# Fitting a minibinder to a Spirochaetia carbonic anhydrase/acetyltransferase

A lysine stands out on the strands of this site, offering a long hydrocarbon stem and a charged tip among methionines, prolines and branched hydrophobic residues. It belongs to the target, a carbonic anhydrase/acetyltransferase from Spirochaetia. All structures here were modelled, and every verdict on binding was predicted from the modelled interface rather than measured.

Target sequence: MIYRFHDRLPDIAPDVFIAQSADVIGRVKIGAGSGIWFGCLIRGDVDEITIGERTNIQDLSIVHVTGGKYPTIIGDDCTLGHRVTVHGARLKNHAFLGIGSTVMDDCEIGEFAMLAAGSLLPPGKSIPDGMLAMGSPAKVIRPISDAEREMILRIPQTYARLAQEYRNAELVQPVQR

Starting 77-residue minibinder: QSVRDLANELQDLVDSGASKEDIQAAYDKVSKAALEAVKNGEEPPTEDDLEDGETLVQAMFIDEDGDKYMFALIVKN

In silico complex, binder last:
């Protein structure tokens, strides 16, 4: 569902996929080609959320903010894996968050930076451009590999194409059971 | 040099803002030592081996034949 919160309505580009079970509330901007997958909660109530172009926010992910201190700003061509939490943080273009990871207030995820699956980035921490962090609490361990860079480039394209299939009523239809 | 000592050296380079080349070289030493430990039948560290200010990182290492091995690293916070 897409919700107004007070006088603030989400500003969503026309081609964006929003799954029917996803909730997008209030002060949220979503750029062209992006997808918000099933069961996601994008809640821009007490501060703003900006999501760039061709960014995929995969199933059951949560994006929230800390009112008056930490908005959430997610760039272009980002990937948030399944069941990711981003709270009051900034993700530069091509940031990659692995399945089940958590990014807390005042964090920054650099361009082509990667947080490994299941990892937690504590408040105020950063992952430099092109670096991989892992663990809970996460530590920067190495540069991303060439294969990881190729994956970071490919996944937004794959999800953008799949999102357009889900928007096509001839391909994806609810059934009465 | 132990996997633990090498992992600490890697983290010191990361924390000091070393170049990606130096960090990669330090990581390659960790990877080599971890693969040797696994192949020698060493048990990976567990949470019981942590000292104050340390964390356990589960990682996958790939040998020259493309075979994959899991091993744990102890890394300073």
């Amino acid at each position: 569902m897409i919700y107004r919160f007070h006088d603030r309505l989400p500003d969503i580009a026309p081609d964006v996929f929003i799954a029917q079970s996803a909730d997008v509330i209030g002060r949220v901007k979503i750029g062209a080609g992006s997808g918000i997958w099933f069961g996601c909660l994008i809640r821009g109530d007490v501060d703003e959320i900006t999501i760039g172009e061709r960014t995929n926010i995969q199933d059951l992910s949560i994006v929230h903010v800390t009112g008056g201190k930490y908005p959430t700003i997610i760039g272009d061509d980002c990937t948030l894996g399944h069941r990711v939490t981003v709270h009051g943080a900034r993700l530069k273009n091509h940031a990659f968050l692995g399945i089940g990871s958590t990014v807390m207030d005042d964090c920054e995820i650099g361009e082509f930076a990667m947080l490994a699956a299941g990892s937690l980035l504590p408040p105020g921490k950063s992952i430099p451009d092109g670096m991989l962090a892992m663990g809970s609490p996460a530590k920067v361990i190495r540069p991303i590999s060439d294969a990881e860079r190729e994956m970071i480039l490919r996944i937004p394209q794959t999800y953008a194409r799949l999102a357009q299939e889900y928007r096509n009523a001839e391909l994806v239809q609810p059934v009465q059971r | 040099q132990s996997v633990r000592d090498l992992a600490n050296e890697l983290q010191d380079l990361v924390d000091s803002g070393a170049s990606k080349e130096d960090i990669q070289a330090a990581y390659d030493k960790v990877s080599k030592a971890a693969l040797e430990a696994v192949k020698n039948g060493e048990e990976p560290p567990t949470e019981d081996d942590l000292e104050d200010g340390e964390t356990l990182v589960q990682a996958m290492f790939i040998d020259e034949d493309g075979d994959k091995y899991m091993f744990a690293l102890i890394v300073k916070n």

The binder began with helices 1 and 2 against target Met131 and the stretch from Lys139 to Pro143, while its strands met target Met134, Pro137 and Lys139. All replacements were in the binder.

## Round 1: Lys20Arg and Val75Ala

Lys20Arg with Val75Ala left predicted affinity about the same, so the starting design remained the current lead. On helix 2, arginine exchanged lysine's hydrogen bond to the backbone of target Asp129 for bonds to the backbones of Gly130 and Ile144, still resting against Met131 and Pro143. On strand 2, alanine touched target Lys139 as valine had.

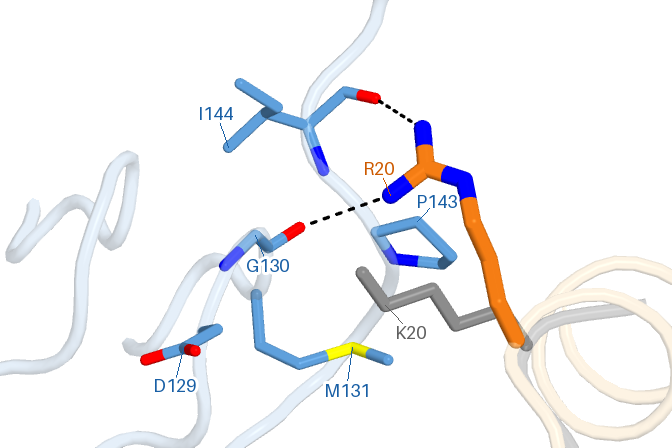
Lys20Arg, with the old side chain gray, the new one orange, and target Asp129, Gly130, Met131, Pro143 and Ile144 blue. Here and below, any dashes link polar atoms that lie close in one sampled model; the description keeps to bonds found in a majority of the models.

## Round 2: Gln11Tyr and Lys20Arg

Gln11Tyr with Lys20Arg came out far behind in the prediction. Gln11, on helix 1, had lain against target Lys139, but the variant could not be placed reliably. Since Arg20 had just been tolerated, the bulky tyrosine was the likelier cause.

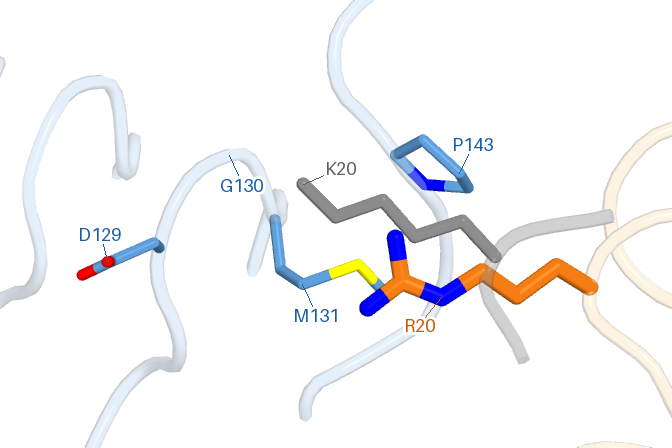
Lys20Arg beside target Asp129, Gly130, Met131 and Pro143.

## Round 3: Lys20Arg, Thr55Tyr and Val57Ile

Lys20Arg, Thr55Tyr and Val57Ile gave a better predicted binder, which became the current lead. On strand 1, Tyr55 kept threonine's contact with target Pro137 and added Lys139, while Ile57 extended from target Met134 to Gly135 and Lys139. Arg20 retained only target Pro143. The larger strand residues plausibly buried more surface, though no replacement was tested alone.

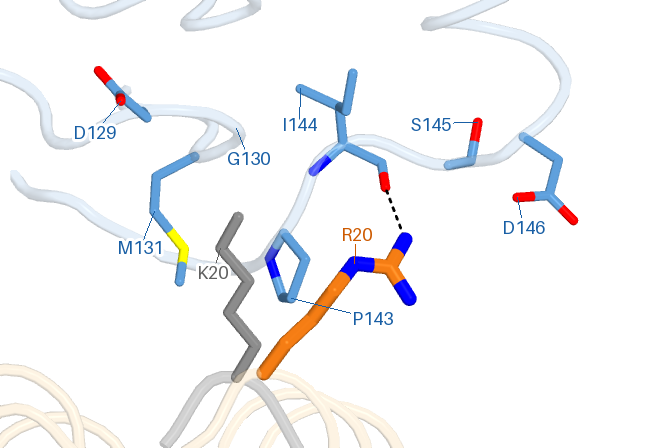
Lys20Arg with target Asp129 to Met131 and Pro143 to Asp146.

## Round 4: Val14Glu and Tyr27Thr

With Val14Glu and Tyr27Thr, predicted affinity was far lower. Val14 on helix 1 had met target Val140, and Tyr27 on helix 2 had covered target Ile141 and Arg142. No dependable complex emerged. Either a charge against valine or the loss of the broad ring could have been responsible.

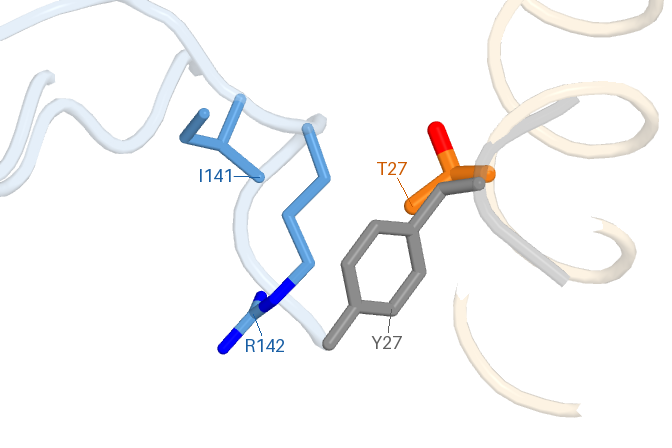
Tyr27Thr laid onto the earlier pose, beside target Ile141 and Arg142.

## Round 5: Arg20Ser and Tyr27Gln

Arg20Ser with Tyr27Gln was expected to be a much weaker binder. The old helix 2 side chains had together spanned target Ile141 to Pro143. Smaller polar ones probably could not cover that stretch, although the variant's placement was too uncertain to show this.

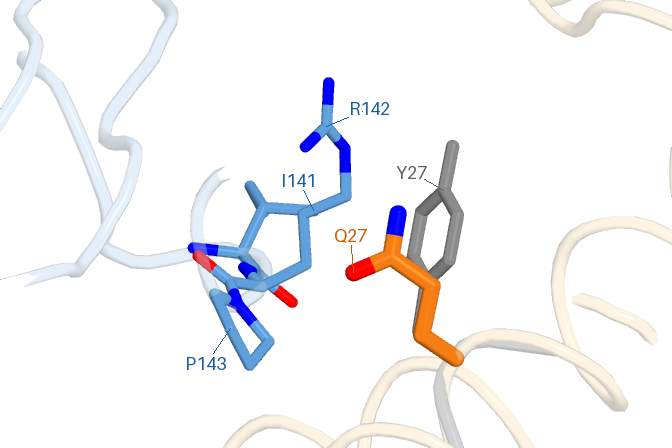
Tyr27Gln laid onto the earlier pose, with target Ile141, Arg142 and Pro143.

## Round 6: Lys76Thr and Asn77Ile

Lys76Thr and Asn77Ile made a far poorer predicted binder. The backbone of Lys76, on strand 2, had hydrogen-bonded to target Lys139, which the binder's terminal Asn77 only grazed. Two β-branched residues might have shifted that backbone, but there was no trustworthy model to check.

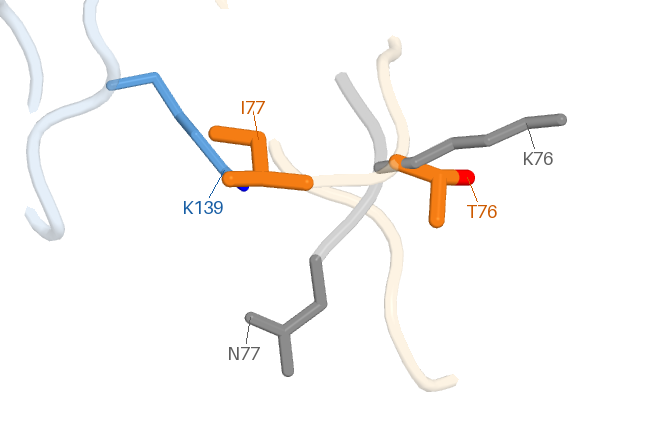
Lys76Thr and Asn77Ile laid onto the earlier pose, near target Lys139.

## Round 7: Tyr55Ile

Tyr55Ile came out about level in the prediction, and the current lead kept tyrosine. Isoleucine still met target Pro137 and Lys139, suggesting that hydrophobic bulk could stand in for the ring. Elsewhere, binder Ile57 lost target Gly135, and binder Lys76 lost its backbone hydrogen bond.

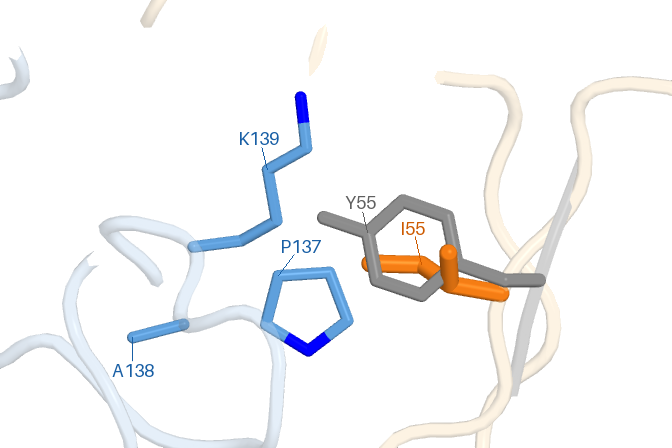
Tyr55Ile beside target Pro137, Ala138 and Lys139.

## Round 8: Val75Ala

Predicted affinity was higher with Val75Ala alone, and it was carried forward. Valine had pressed against target Lys139, whereas alanine only brushed it, so the local contacts did not explain the gain. A smaller residue may have let the enlarged strand 1 side chains settle, which would fit the lack of benefit in round 1, when they were absent.

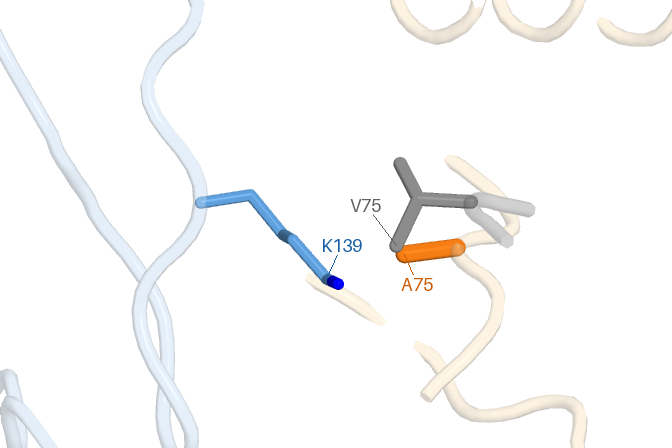
Val75Ala next to target Lys139.

## Round 9: Arg20Gln, Ile23Leu and Tyr55Thr

Arg20Gln, Ile23Leu and Tyr55Thr fell far behind in the prediction. In the current lead, Arg20 lay on target Met131 and Pro143, its helix 2 neighbour Ile23 met target Arg142 and Pro143, and Tyr55 covered target Pro137 and Lys139, hydrogen-bonding to the proline's backbone. The variant found no convincing fit, perhaps because helix and strand contacts were disturbed together.

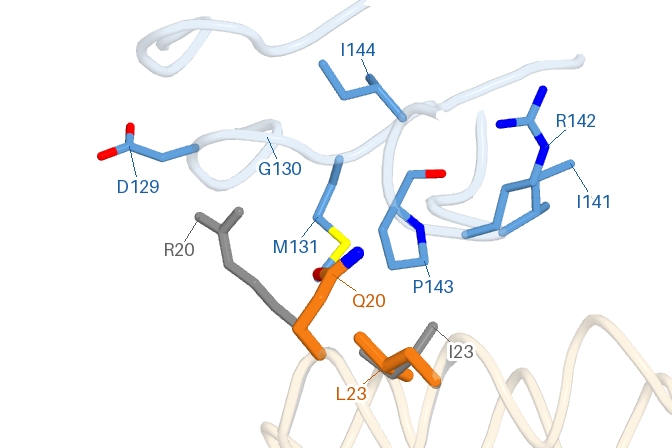
Arg20Gln and Ile23Leu laid onto the earlier pose, with target Met131 and Ile141 to Ile144.

## Round 10: Arg20Gly, Ile57Val and Asn77Lys

Combining Arg20Gly, Ile57Val and Asn77Lys made predicted affinity much lower. Glycine removed the side chain lying on target Met131 and Pro143 and could have loosened the helix. Valine shortened the residue spanning target Met134, Gly135 and Lys139, while lysine added a like charge near Lys139. With no reliable complex, these effects could not be separated.

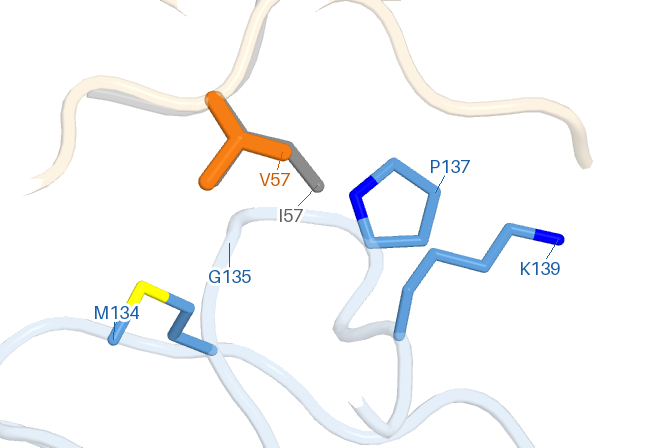
Ile57Val laid onto the earlier pose, among target Met134, Gly135, Pro137 and Lys139.

## Round 11: Gln11Ala and Ala59Val

Gln11Ala with Ala59Val came out ahead in the prediction, and both joined the current lead. On strand 1, Val59 sat against target Met134, which alanine had scarcely reached. Ala11 gave up glutamine's hydrogen bond to the backbone of target Val140 and made no lasting contact, while binder Leu10 eased off target Ile141. The new hydrophobic contact may have outweighed those losses.

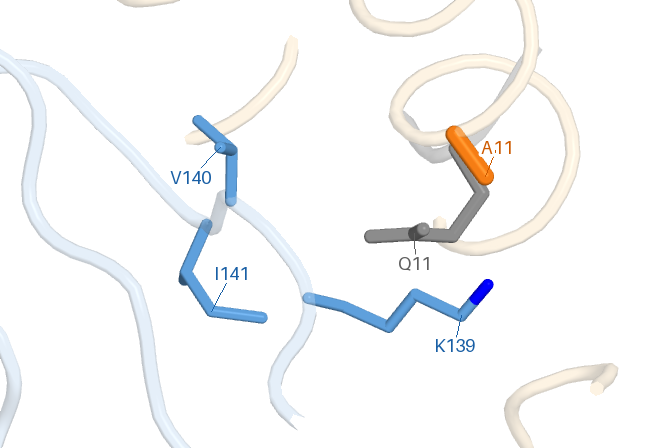
Gln11Ala opposite target Lys139, Val140 and Ile141.

## Round 12: Arg20Lys and Ile23Leu

Arg20Lys and Ile23Leu produced a much poorer predicted binder. By now Arg20 hydrogen-bonded to the backbones of target Gly130 and Ile144, and Ile23 rested on target Met131. Although charge and hydrophobicity were preserved, the variant had no clear placement. Lysine had been workable in the starting design, so leucine's different branching, or the combination, was suspect.

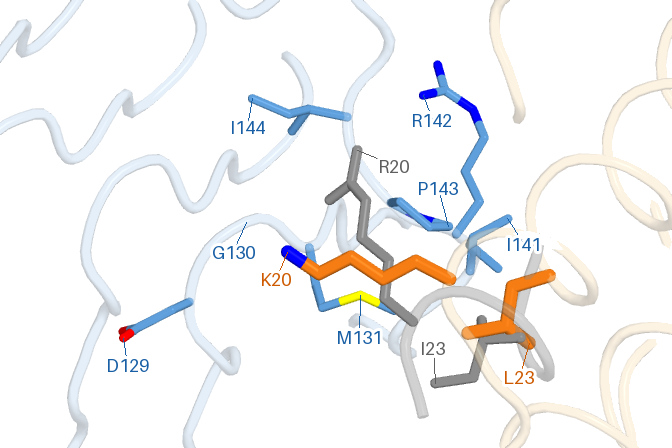
Arg20Lys and Ile23Leu with target Asp129 to Met131 and Ile141 to Ile144.

## Round 13: Ile23Val, Tyr27Glu and Tyr55Lys

The design with Ile23Val, Tyr27Glu and Tyr55Lys was expected to bind far more weakly. It trimmed the side chain on target Met131 and put charges where rings had covered target Ile141 and Arg142, and Ser136, Pro137 and Lys139. Lost packing was a plausible cause, but the new contacts remained uncertain.

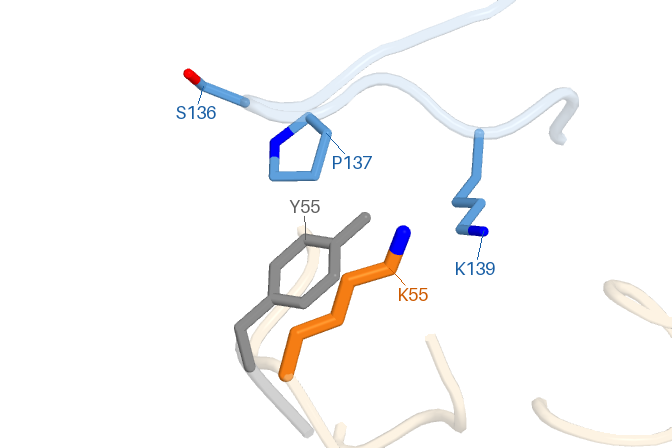
Tyr55Lys laid onto the earlier pose, beside target Ser136, Pro137 and Lys139.

## Round 14: Ala75Lys

Ala75Lys alone sent predicted affinity far lower. Alanine had only skimmed target Lys139, and the variant yielded no credible complex. Crowding or repulsion between the lysines would fit both this result and the earlier preference for alanine over valine.

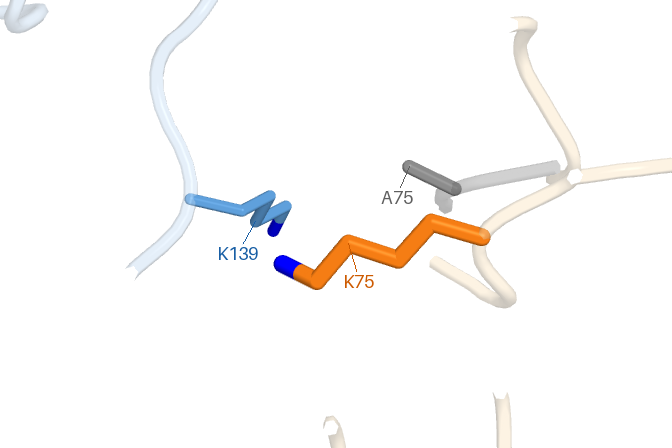
Ala75Lys laid onto the earlier pose, facing target Lys139.

## Round 15: Leu10Val, Arg20Lys and Tyr55Ala

Leu10Val, Arg20Lys and Tyr55Ala finished far behind in the prediction. Leu10, on helix 1, had hardly reached target Ile141, so the larger costs probably lay in losing arginine's hydrogen-bonding head and the ring over target Pro137. The variant's position was too doubtful to confirm either.

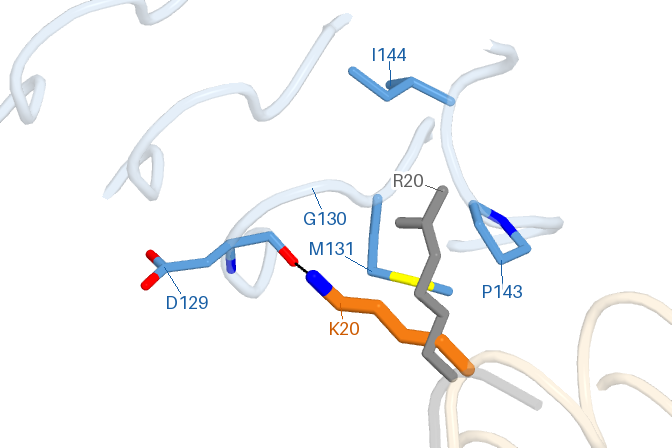
Arg20Lys near target Asp129, Gly130, Met131, Pro143 and Ile144.

## Round 16: Ala11Tyr

Ala11Tyr gave a poorer predicted binder. Unlike alanine, tyrosine reached target Lys139, and binder Leu10 regained its packing against target Ile141. These added contacts did not explain the decline, but together with round 2 it suggested that a large ring suited this position poorly.

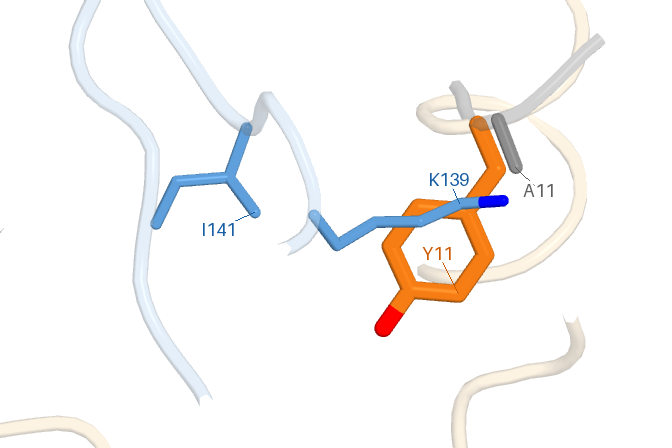
Ala11Tyr with target Lys139 and Ile141.

## Round 17: Val59Ala

Predicted affinity was lower with Val59Ala, so valine stayed. Alanine made only glancing contact with target Met134, and binder Ile23 also lost target Met131. This reversal isolated one replacement from round 11, supporting a contribution from valine, probably through its fit against the methionine.

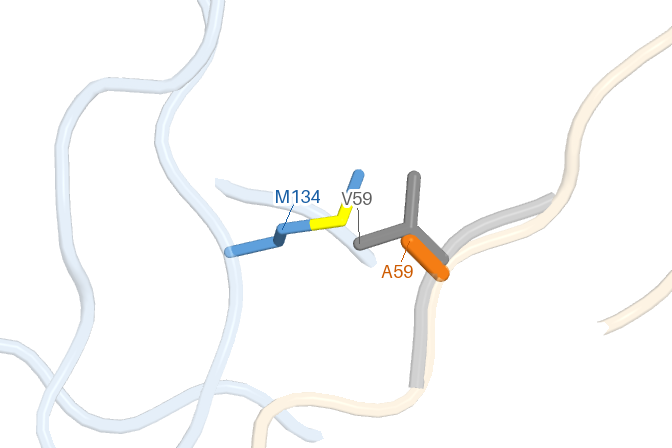
Val59Ala beside target Met134.

## What the predictions favor

The best design came from round 11 and was a far better predicted binder than the start. It carried Gln11Ala, Lys20Arg, Thr55Tyr, Val57Ile, Ala59Val and Val75Ala, and its interface was modelled with confidence.

Final sequence: QSVRDLANELADLVDSGASREDIQAAYDKVSKAALEAVKNGEEPPTEDDLEDGEYLIQVMFIDEDGDKYMFALIAKN

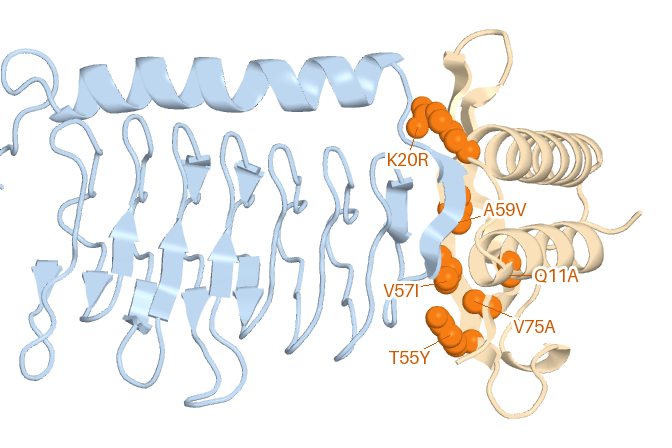
The whole final complex, with the target pale blue, the binder pale orange, and side chains that differ from the start as orange spheres.

On the binder's strands, the predictions favored hydrophobic bulk: Val59 and Ile57 against target Met134, and tyrosine or isoleucine at position 55 over target Pro137 and Lys139. The backbone of binder Lys76 added a hydrogen bond to that lysine.

On the helices, they favored nonpolar Val14 on target Val140, Ile23 on target Met131, and aromatic Tyr27 across target Ile141 and Arg142. Binder Gln24 and Arg20 met target Pro143, with the arginine also reaching the backbones of Gly130 and Ile144. These preferences were less certain, because Gln24 was never varied and the others changed only in combination.

The predictions argued against a bulky ring at binder position 11, a lysine at 75, and combinations that shrank or charged the main packing residues. Around target Lys139, they favored coverage from strand 1, with small side chains at binder positions 11 and 75.